# Redesigning a minibinder for a staphylococcal acetyltransferase

The target was ribosomal-protein-L7p-serine acetyltransferase from Staphylococcus aureus.

Target sequence: MFGMKVNGQITLKILEAHDTEALFNLVNRSRNSLREWLPWVDAAEQPSDTRAFIKRGLLQFADGNGFQCGIWYEGTLVGVIGLHEINHMHRKTSLGYYLDKQFEGHGIMTQAVEAFDKVLLR

Starting binder sequence: DNFEVLLSDADIAAFNPGQRITFAVFLRIAARYAPPRRRRILRRAARRLVESLPPAERREARRLRGIEVEFV

A model of the two together, with the target as the first chain:
């Protein structure tokens, strides 16, 4: 298995095609919150839309240009974190993340993102 | 602290060079902001990926050390 076990409750794992339903469920329960992070979320009305997102992330990963991870809390997909693009020429990348509002207050942000930047845990 | 990177030798062998570089970049970014113990674990995993690369790709992976990160 390929990923990062943050602790006994939290795992980061590259999103794969078999995660399509879980991501669609996350989008369905979190649209208002996700809109700021994923502007296309209102256009994601079908599982095939979220599968396309995962496929783009896998192609990015294969090309050395980024990837999208799921944030899993006790087996439930509760968020996404990813490198949106790796610009090899300019040596630049961007990292974004989202956590389901219903799982705020469980310490997930502190535990999952502590490895990246405590500034993001506002 | 039960922190670990799930990255077996079989996982590395299954990745193409682009995938190895990409995950190494991710692990290095995570390591920049991690507490010391997690930082060592993350850097070791990134080093395993980079050292598995063919020479040209290894040079590119090394050139990406210090990659500028914008948080969005």
């Amino acid at each position: 298995m390929f990923g990062m076990k943050v602790n006994g409750q939290i795992t980061l794992k590259i999103l794969e095609a078999h995660d399509t339903e879980a991501l669609f469920n996350l989008v369905n329960r979190s649209r208002n919150s996700l809109r700021e992070w994923l502007p296309w979320v209102d256009a994601a009305e079908q599982p095939s839309d979220t599968r396309a997102f995962i496929k783009r992330g896998l192609l990015q990963f294969a090309d050395g240009n980024g990837f999208q991870c799921g944030i899993w809390y006790e087996g439930t997909l509760v968020g996404v974190i990813g490198l949106h693009e790796i610009n090899h020429m300019h040596r630049k990348t961007s990292l974004g993340y989202y956590l389901d509002k219903q799982f705020e207050g469980h310490g997930i942000m502190t535990q999952a993102v502590e490895a990246f930047d405590k500034v993001l845990l506002r | 602290d039960n922190f670990e990177v799930l990255l077996s030798d079989a996982d590395i062998a299954a990745f193409n060079p682009g995938q190895r570089i990409t995950f190494a970049v991710f692990l290095r970014i995570a390591a920049r902001y991690a507490p010391p113990r997690r930082r060592r674990i993350l850097r070791r995993a990134a080093r395993r990926l980079v050292e598995s690369l063919p020479p040209a790709e290894r040079r590119e992976a090394r050139r990406l050390r210090g990659i500028e990160v914008e948080f969005v």

All structures and binding outcomes described here were predicted by computation, and none was measured in an experiment.

## Round 1: Ala24Leu

Ala24, in the binder's second helix, had no stable contact with the target. With leucine swapped in, the design ended up a stronger predicted binder and became the template, the base for further replacements.

Leu24 made no lasting contact either. Elsewhere, binder Asn2, Asp11 and Phe23 gained contacts with target Asn7, Phe2 and Gly3, respectively, while binder Arg38 lost its salt bridge to target Glu114. The benefit was probably indirect, perhaps a shift in how the binder sat.

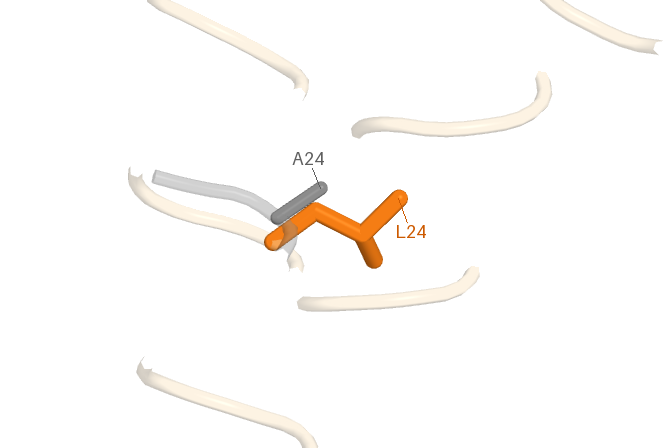
Ala24Leu, with no target residue near enough to draw; close-ups show the old side chain in gray, the new one in orange and target residues in blue. Only one of the repeated predictions is pictured each time, with dashes for its possible hydrogen bonds; some don't hold up in repeat predictions, and the text doesn't count them.

## Round 2: Pro35Thr

Pro35, in a binder loop, rested against target Glu114. The threonine mutant looked no different in predicted binding and was not kept. Thr35 only grazed Glu114, suggesting that neither this contact nor proline's rigidity mattered much.

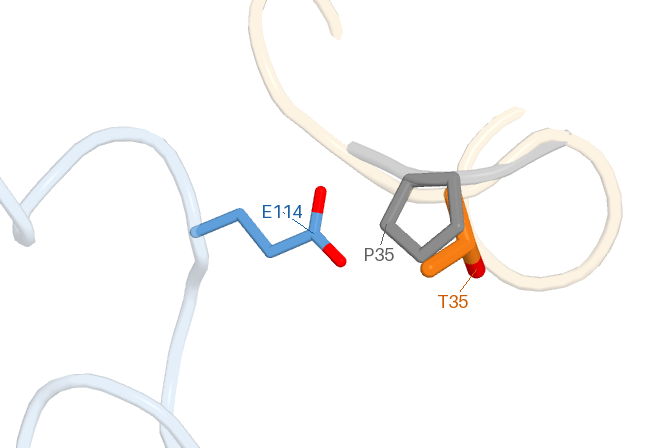
Pro35Thr beside target Glu114.

## Round 3: Glu68Thr

Glu68, in the binder's second strand, formed backbone hydrogen bonds with target Arg91 and Thr93 and lay against Lys92. When threonine was tried, modelled binding held steady, and the template was unchanged. Thr68 lost the Lys92 contact but kept the backbone bonds, which seemed the more important feature.

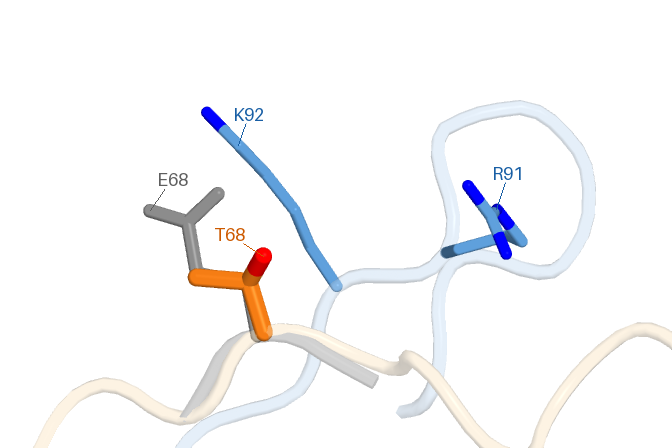
Glu68Thr with target Arg91 and Lys92.

## Round 4: Glu68Arg

The same binder glutamate, beside target Arg91 and Lys92, next had its charge reversed. With arginine swapped in, the design was predicted to bind just like the template and was set aside. Arg68 preserved the strand pairing and added a hydrogen bond to the backbone of target His90. Charge apparently counted for little here.

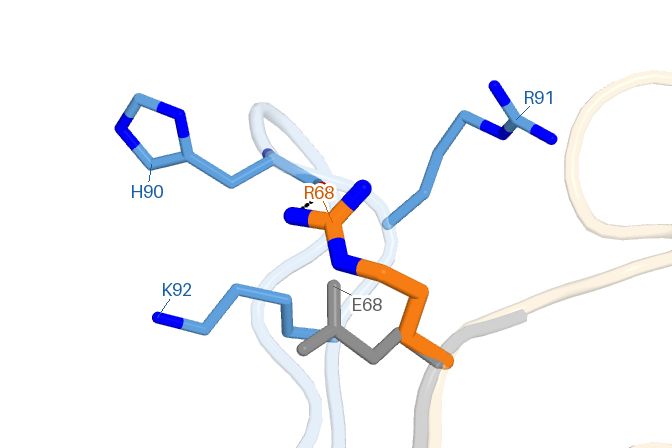
Glu68Arg with target His90, Arg91 and Lys92.

## Round 5: Phe15Trp/Phe26Met/Phe71Tyr

Binder Phe15, in a loop, touched target Met1, Phe2 and Phe61. Phe26, in the binder's second helix, met target Met4, Leu12, Phe67, Ile81, Leu83 and Leu95, and Phe71, in its second strand, met target Leu95, Phe116 and Val119. The triple mutant looked equivalent in the prediction and was not adopted.

Trp15 gave up Met1, and Tyr71 gave up Phe116. Met26 retained Phe67, Leu83 and Leu95 and reached Phe116, so a flexible nonpolar chain could apparently serve this hydrophobic patch, at least in this combination.

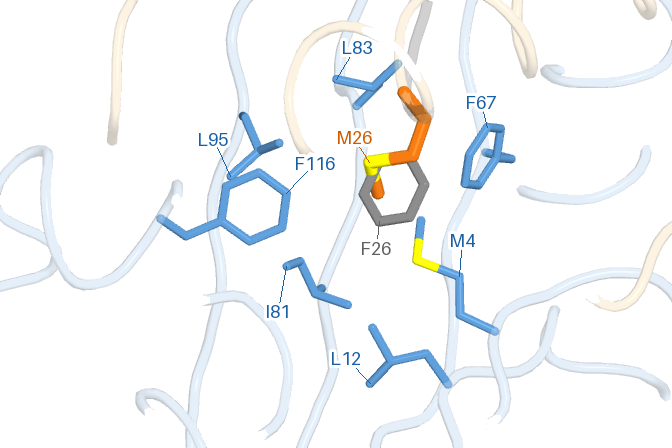
Phe26Met among target Met4, Leu12, Phe67, Ile81, Leu83, Leu95 and Phe116.

## Round 6: Thr22Tyr

Thr22, in the binder's second helix, touched target Phe61, Gly66, Phe67 and Ile86 and hydrogen-bonded to the Gly64 backbone. Tyrosine was tried, and computed binding stayed level, so threonine remained. Tyr22 spread onto target Asn65, Leu83 and Glu85 and bonded to the Ile86 backbone instead, but left Phe61. Gains and losses may have cancelled.

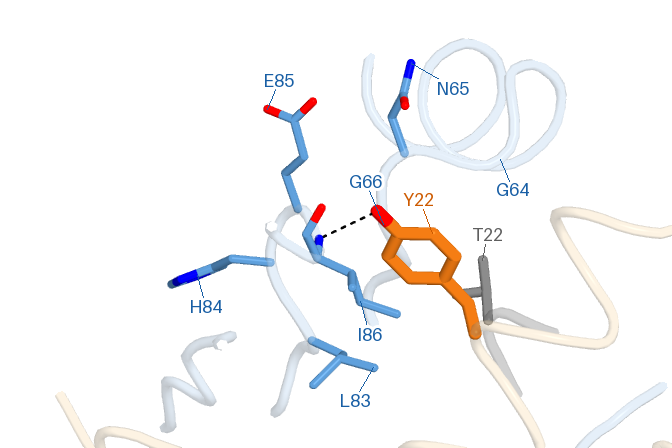
Thr22Tyr with target Gly64 to Gly66 and Leu83 to Ile86.

## Round 7: Phe15Tyr/Phe23Ile/Ala30Leu

Binder Phe15 lay against target Met1, Phe2 and Phe61. In the second helix, binder Phe23 touched target Phe2, Gly3 and Phe67, while binder Ala30 scarcely reached target Ala115. With all three replacements swapped in, the design ended up a stronger predicted binder and became the template.

Tyr15 hydrogen-bonded to the backbone of target Phe2, and both it and Ile23 contacted Phe2 and Phe61. Leu30 reached target Met4 and Phe116. Binder Val5, Phe26 and Leu27 also closed around Phe2, although binder Asp11 left it. Better burial of these nonpolar target residues was a plausible cause, but no single replacement could be credited.

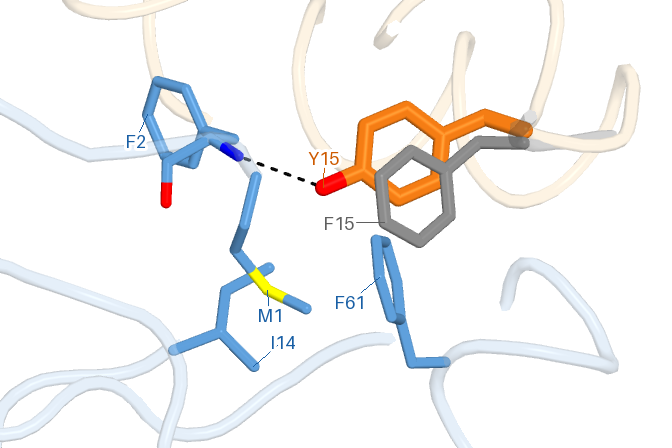
Phe15Tyr with target Met1, Phe2, Ile14 and Phe61.

## Round 8: Gln19Leu/Ile23Leu/Arg38Phe

In the binder's second helix, Gln19 touched target Phe61 and Ala62, and Ile23 touched target Phe2 and Phe61. Arg38, in its third helix, hydrogen-bonded to the backbone of target Val6. The mutant looked like a step backward in predicted binding and was discarded.

Leu19 lost Ala62, Leu23 added target Phe67, and Phe38 traded the hydrogen bond for contact with target Ala115. Binder Leu7, Thr22 and Val25 lost their respective contacts with target Phe2, Phe61 and Leu83, suggesting a poorer fit across the hydrophobic surface.

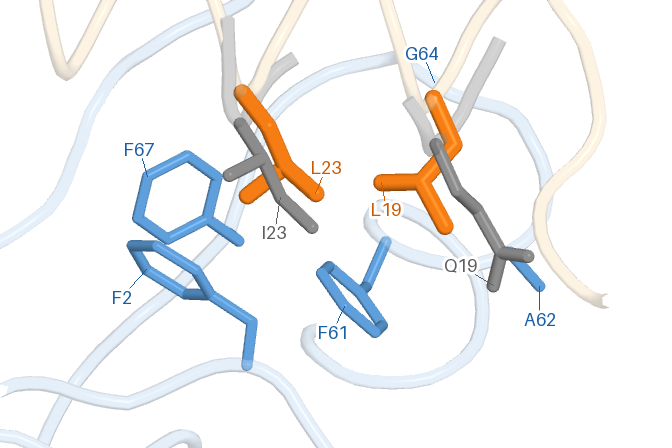
Ile23Leu and Gln19Leu with target Phe2, Phe61, Ala62, Gly64 and Phe67.

## Round 9: Glu4Arg/Tyr15His/Glu68Arg

Binder Glu4, in the first strand, paired with the backbone of target Lys5, as binder Glu68 did with target Arg91 and Thr93. Binder Tyr15 engaged target Phe2 and Phe61. When the three replacements were tried, predicted binding held steady, and none was retained.

Both arginines kept the backbone pairing. His15 touched target Met1 and Phe61 without bonding to Phe2, so tyrosine's hydrogen bond was probably not essential.

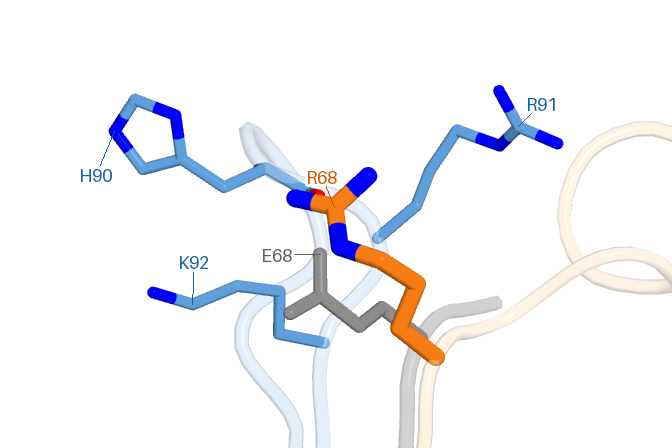
Glu68Arg beside target His90, Arg91 and Lys92.

## Round 10: Phe3Met

Phe3, in the binder's opening loop, leaned on target Met4 and Val6. Swapping in methionine left expected binding unchanged, and the template stood. Met3 held only Met4, which suggested that the Val6 contact was dispensable.

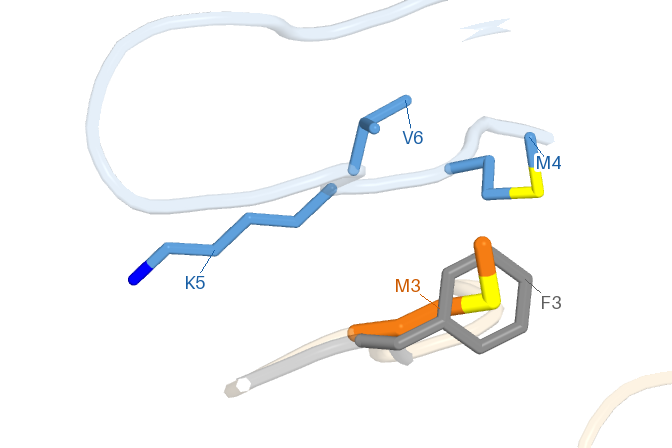
Phe3Met with target Met4, Lys5 and Val6.

## Round 11: Phe3Tyr

This replacement added a hydroxyl to the binder ring lying on target Met4 and Val6. The mutant looked even with the template in the prediction and was passed over. Tyr3 kept both contacts, and binder Arg38 regained its salt bridge to target Glu114, seemingly to little effect.

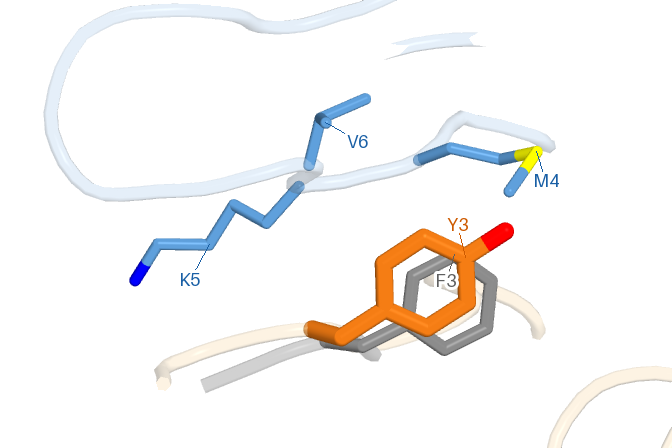
Phe3Tyr with target Met4, Lys5 and Val6.

## Round 12: Asn2Leu/Phe3Met/Glu60Pro

Binder Asn2 touched target Asn7, and binder Phe3 touched target Met4 and Val6. Glu60, in the binder's fourth helix, hydrogen-bonded to target His88. On trying the combination, modelled binding neither rose nor fell, so the template was kept.

Leu2 merely brushed target Lys5, Met3 retained Met4, and Pro60 had no persistent partner. The lost contacts were probably minor, or were offset as binder Asp1 took over at Asn7.

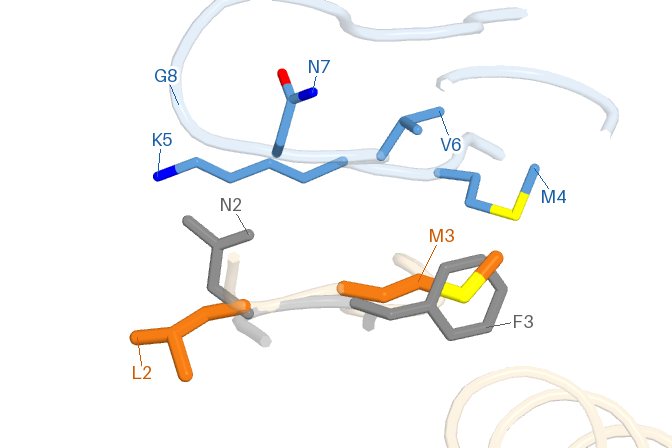
Phe3Met and Asn2Leu along target Met4 to Gly8.

## Round 13: Leu27Ile/Arg32Lys/Leu64Ile

In the binder's second helix, Leu27 touched target Phe2 and Arg32 had no regular partner. Leu64, in its fourth helix, lay against target Arg91. With these replacements swapped in, the design was computed to bind like the template and was not pursued. Each new residue behaved like its predecessor, consistent with their similar chemistry.

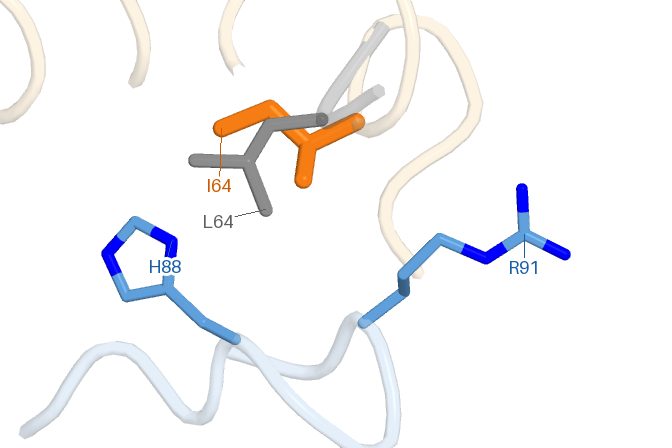
Leu64Ile with target His88 and Arg91.

## Round 14: Leu30Phe

Binder Leu30 sat against target Met4 and Phe116. The phenylalanine mutant looked like a draw in predicted binding, and leucine stayed. The ring kept both contacts and extended to target Leu12, Ile81 and Val113. The site apparently had room for it, but the contacts did not explain the lack of benefit.

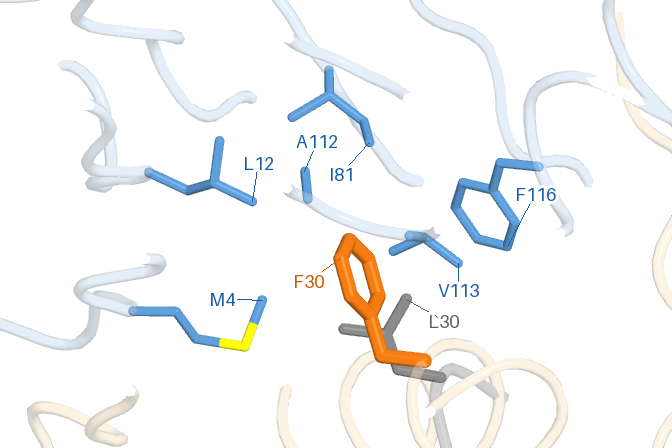
Leu30Phe among target Met4, Leu12, Ile81, Ala112, Val113 and Phe116.

## Round 15: Arg63Ser

Arg63, in the binder's fourth helix, bonded to the backbone of target His88 and lay against the similarly charged target Arg91. Serine was tried, but modelled binding held steady and it was not kept. Ser63 hydrogen-bonded to Arg91 through its own backbone. Relief of repulsion may have balanced the lost arginine contacts.

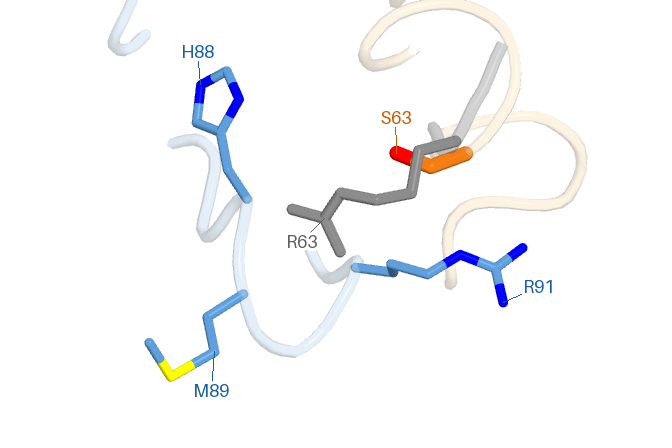
Arg63Ser with target His88, Met89 and Arg91.

## Round 16: Arg38Phe

Binder Arg38, bonded to the backbone of target Val6, was now replaced alone. With phenylalanine swapped in, predicted binding matched the template, which was retained. Phe38 again exchanged that bond for contact with target Ala115. The decline in round 8 therefore probably involved Gln19Leu, Ile23Leu or an interaction among the replacements.

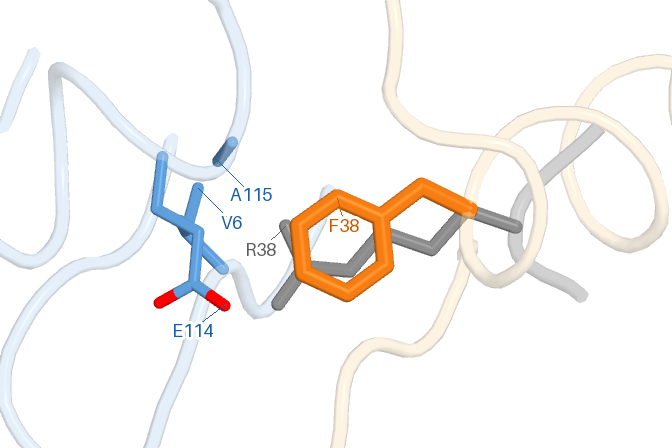
Arg38Phe with target Val6, Glu114 and Ala115.

## Round 17: Glu4Phe/Asp11Tyr/Phe26Trp

Binder Glu4 paired with target Lys5, and Asp11, in the binder's first helix, hydrogen-bonded to the backbone of target Met1. Binder Phe26 nestled among target Phe2, Phe67, Ile81, Leu83 and Leu95. The mutant looked like a large step backward in predicted binding and was rejected.

Phe4 and Tyr11 both lost their hold on the target, whereas Trp26 kept its neighbors and added target Phe116. Loosening around the target's N-terminus was a likely cause, whether through the first two replacements or through displacement by the bulkier tryptophan.

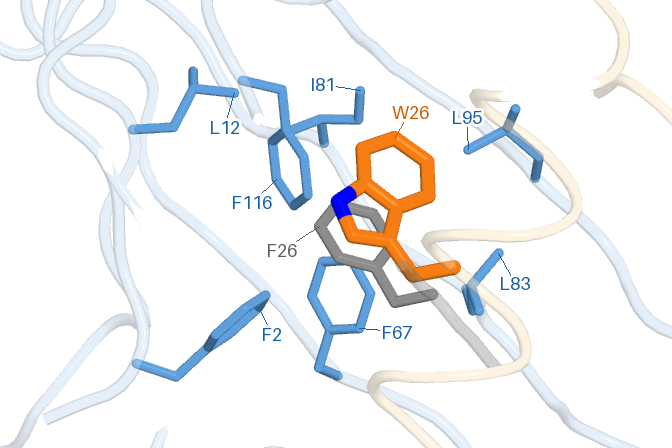
Phe26Trp among target Phe2, Leu12, Phe67, Ile81, Leu83, Leu95 and Phe116.

## Round 18: Phe3Ala/Tyr15Asn/Phe26Ile

Binder Phe3 covered target Met4 and Val6, binder Tyr15 covered target Phe2 and Phe61, and binder Phe26 occupied the patch around target Phe67. When smaller residues were tried at all three, computed binding dropped steeply, and the template stood.

Ala3 lost contact, Asn15 only skimmed Phe61, and Ile26 retained just target Phe67 and Leu83. The binder's first strand also lost its backbone bonds to target Gly3 and Lys5. The rings may together have supported that pairing, but their individual roles were not separated.

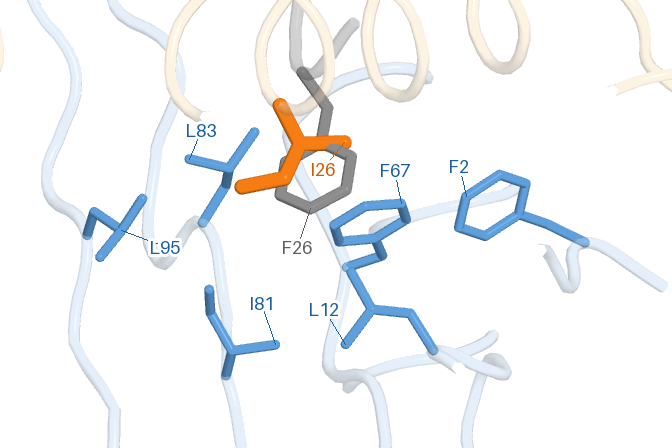
Phe26Ile among target Phe2, Leu12, Phe67, Ile81, Leu83 and Leu95.

## Round 19: Arg38Ala

This replacement removed the binder side chain that bonded to the backbone of target Val6. With alanine swapped in, the design was predicted to bind like the template and was not adopted. Ala38 made no stable contact, while binder Phe3 reached target Phe116 and binder Leu42 reached target Met4. As in round 16, the arginine appeared dispensable.

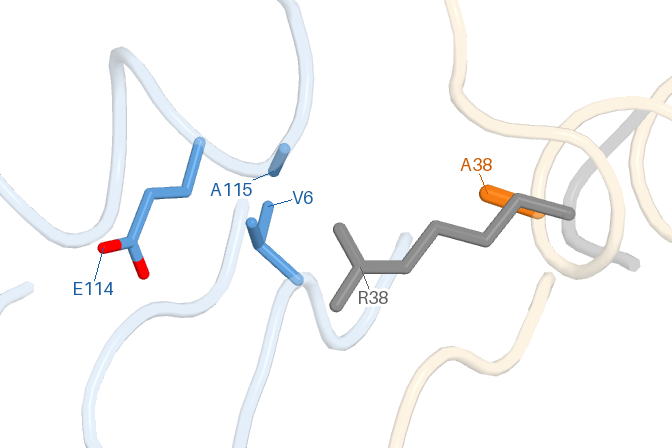
Arg38Ala with target Val6, Glu114 and Ala115.

## The final design

The best design carried Ala24Leu from round 1 and Phe15Tyr/Phe23Ile/Ala30Leu from round 7. It was predicted to bind far better than the starting design, with a confidently modelled interface.

Final binder sequence: DNFEVLLSDADIAAYNPGQRITILVFLRILARYAPPRRRRILRRAARRLVESLPPAERREARRLRGIEVEFV

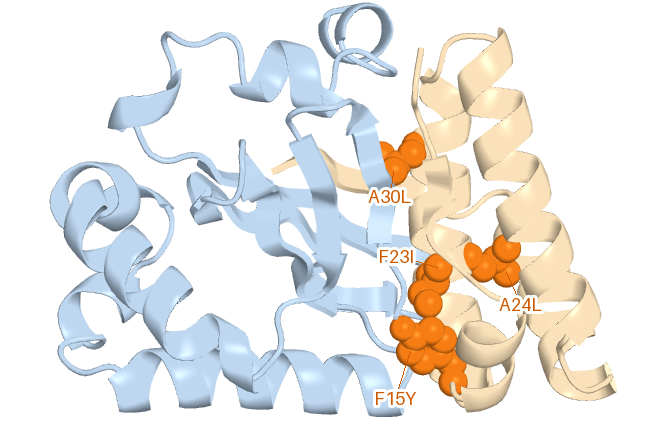
The final complex, with the target in pale blue, the binder in pale orange and side chains that differ from the start as orange spheres.

## What this target wants from a binder

The predictions favored hydrophobic packing flanked by paired strands. Binder positions 4 and 6 paired with target Lys5 and Gly3, and positions 68, 70 and 72 with target Arg91, Thr93 and Leu95. These were backbone bonds, and position 68 accepted glutamate, threonine or arginine.

Between the strands, the favored binder had an aromatic ring at 15 and nonpolar residues at 23, 26, 27 and 30, together covering target Phe2, Met4, Phe61, Phe67, Leu83, Leu95 and Phe116. Leucine at 24 seemed to help indirectly. Binder position 3 accepted phenylalanine, tyrosine or methionine, while the replacements at 35, 38 and 63 made little difference alone.

The predictions disfavored shrinking binder positions 3, 15 and 26 together, or placing bulkier aromatics at 4, 11 and 26 together, both of which disrupted the first strand's pairing. Gln19Leu/Ile23Leu/Arg38Phe was also disfavored, though less severely, and larger rings at 22 or 30 added contacts without improving predicted binding.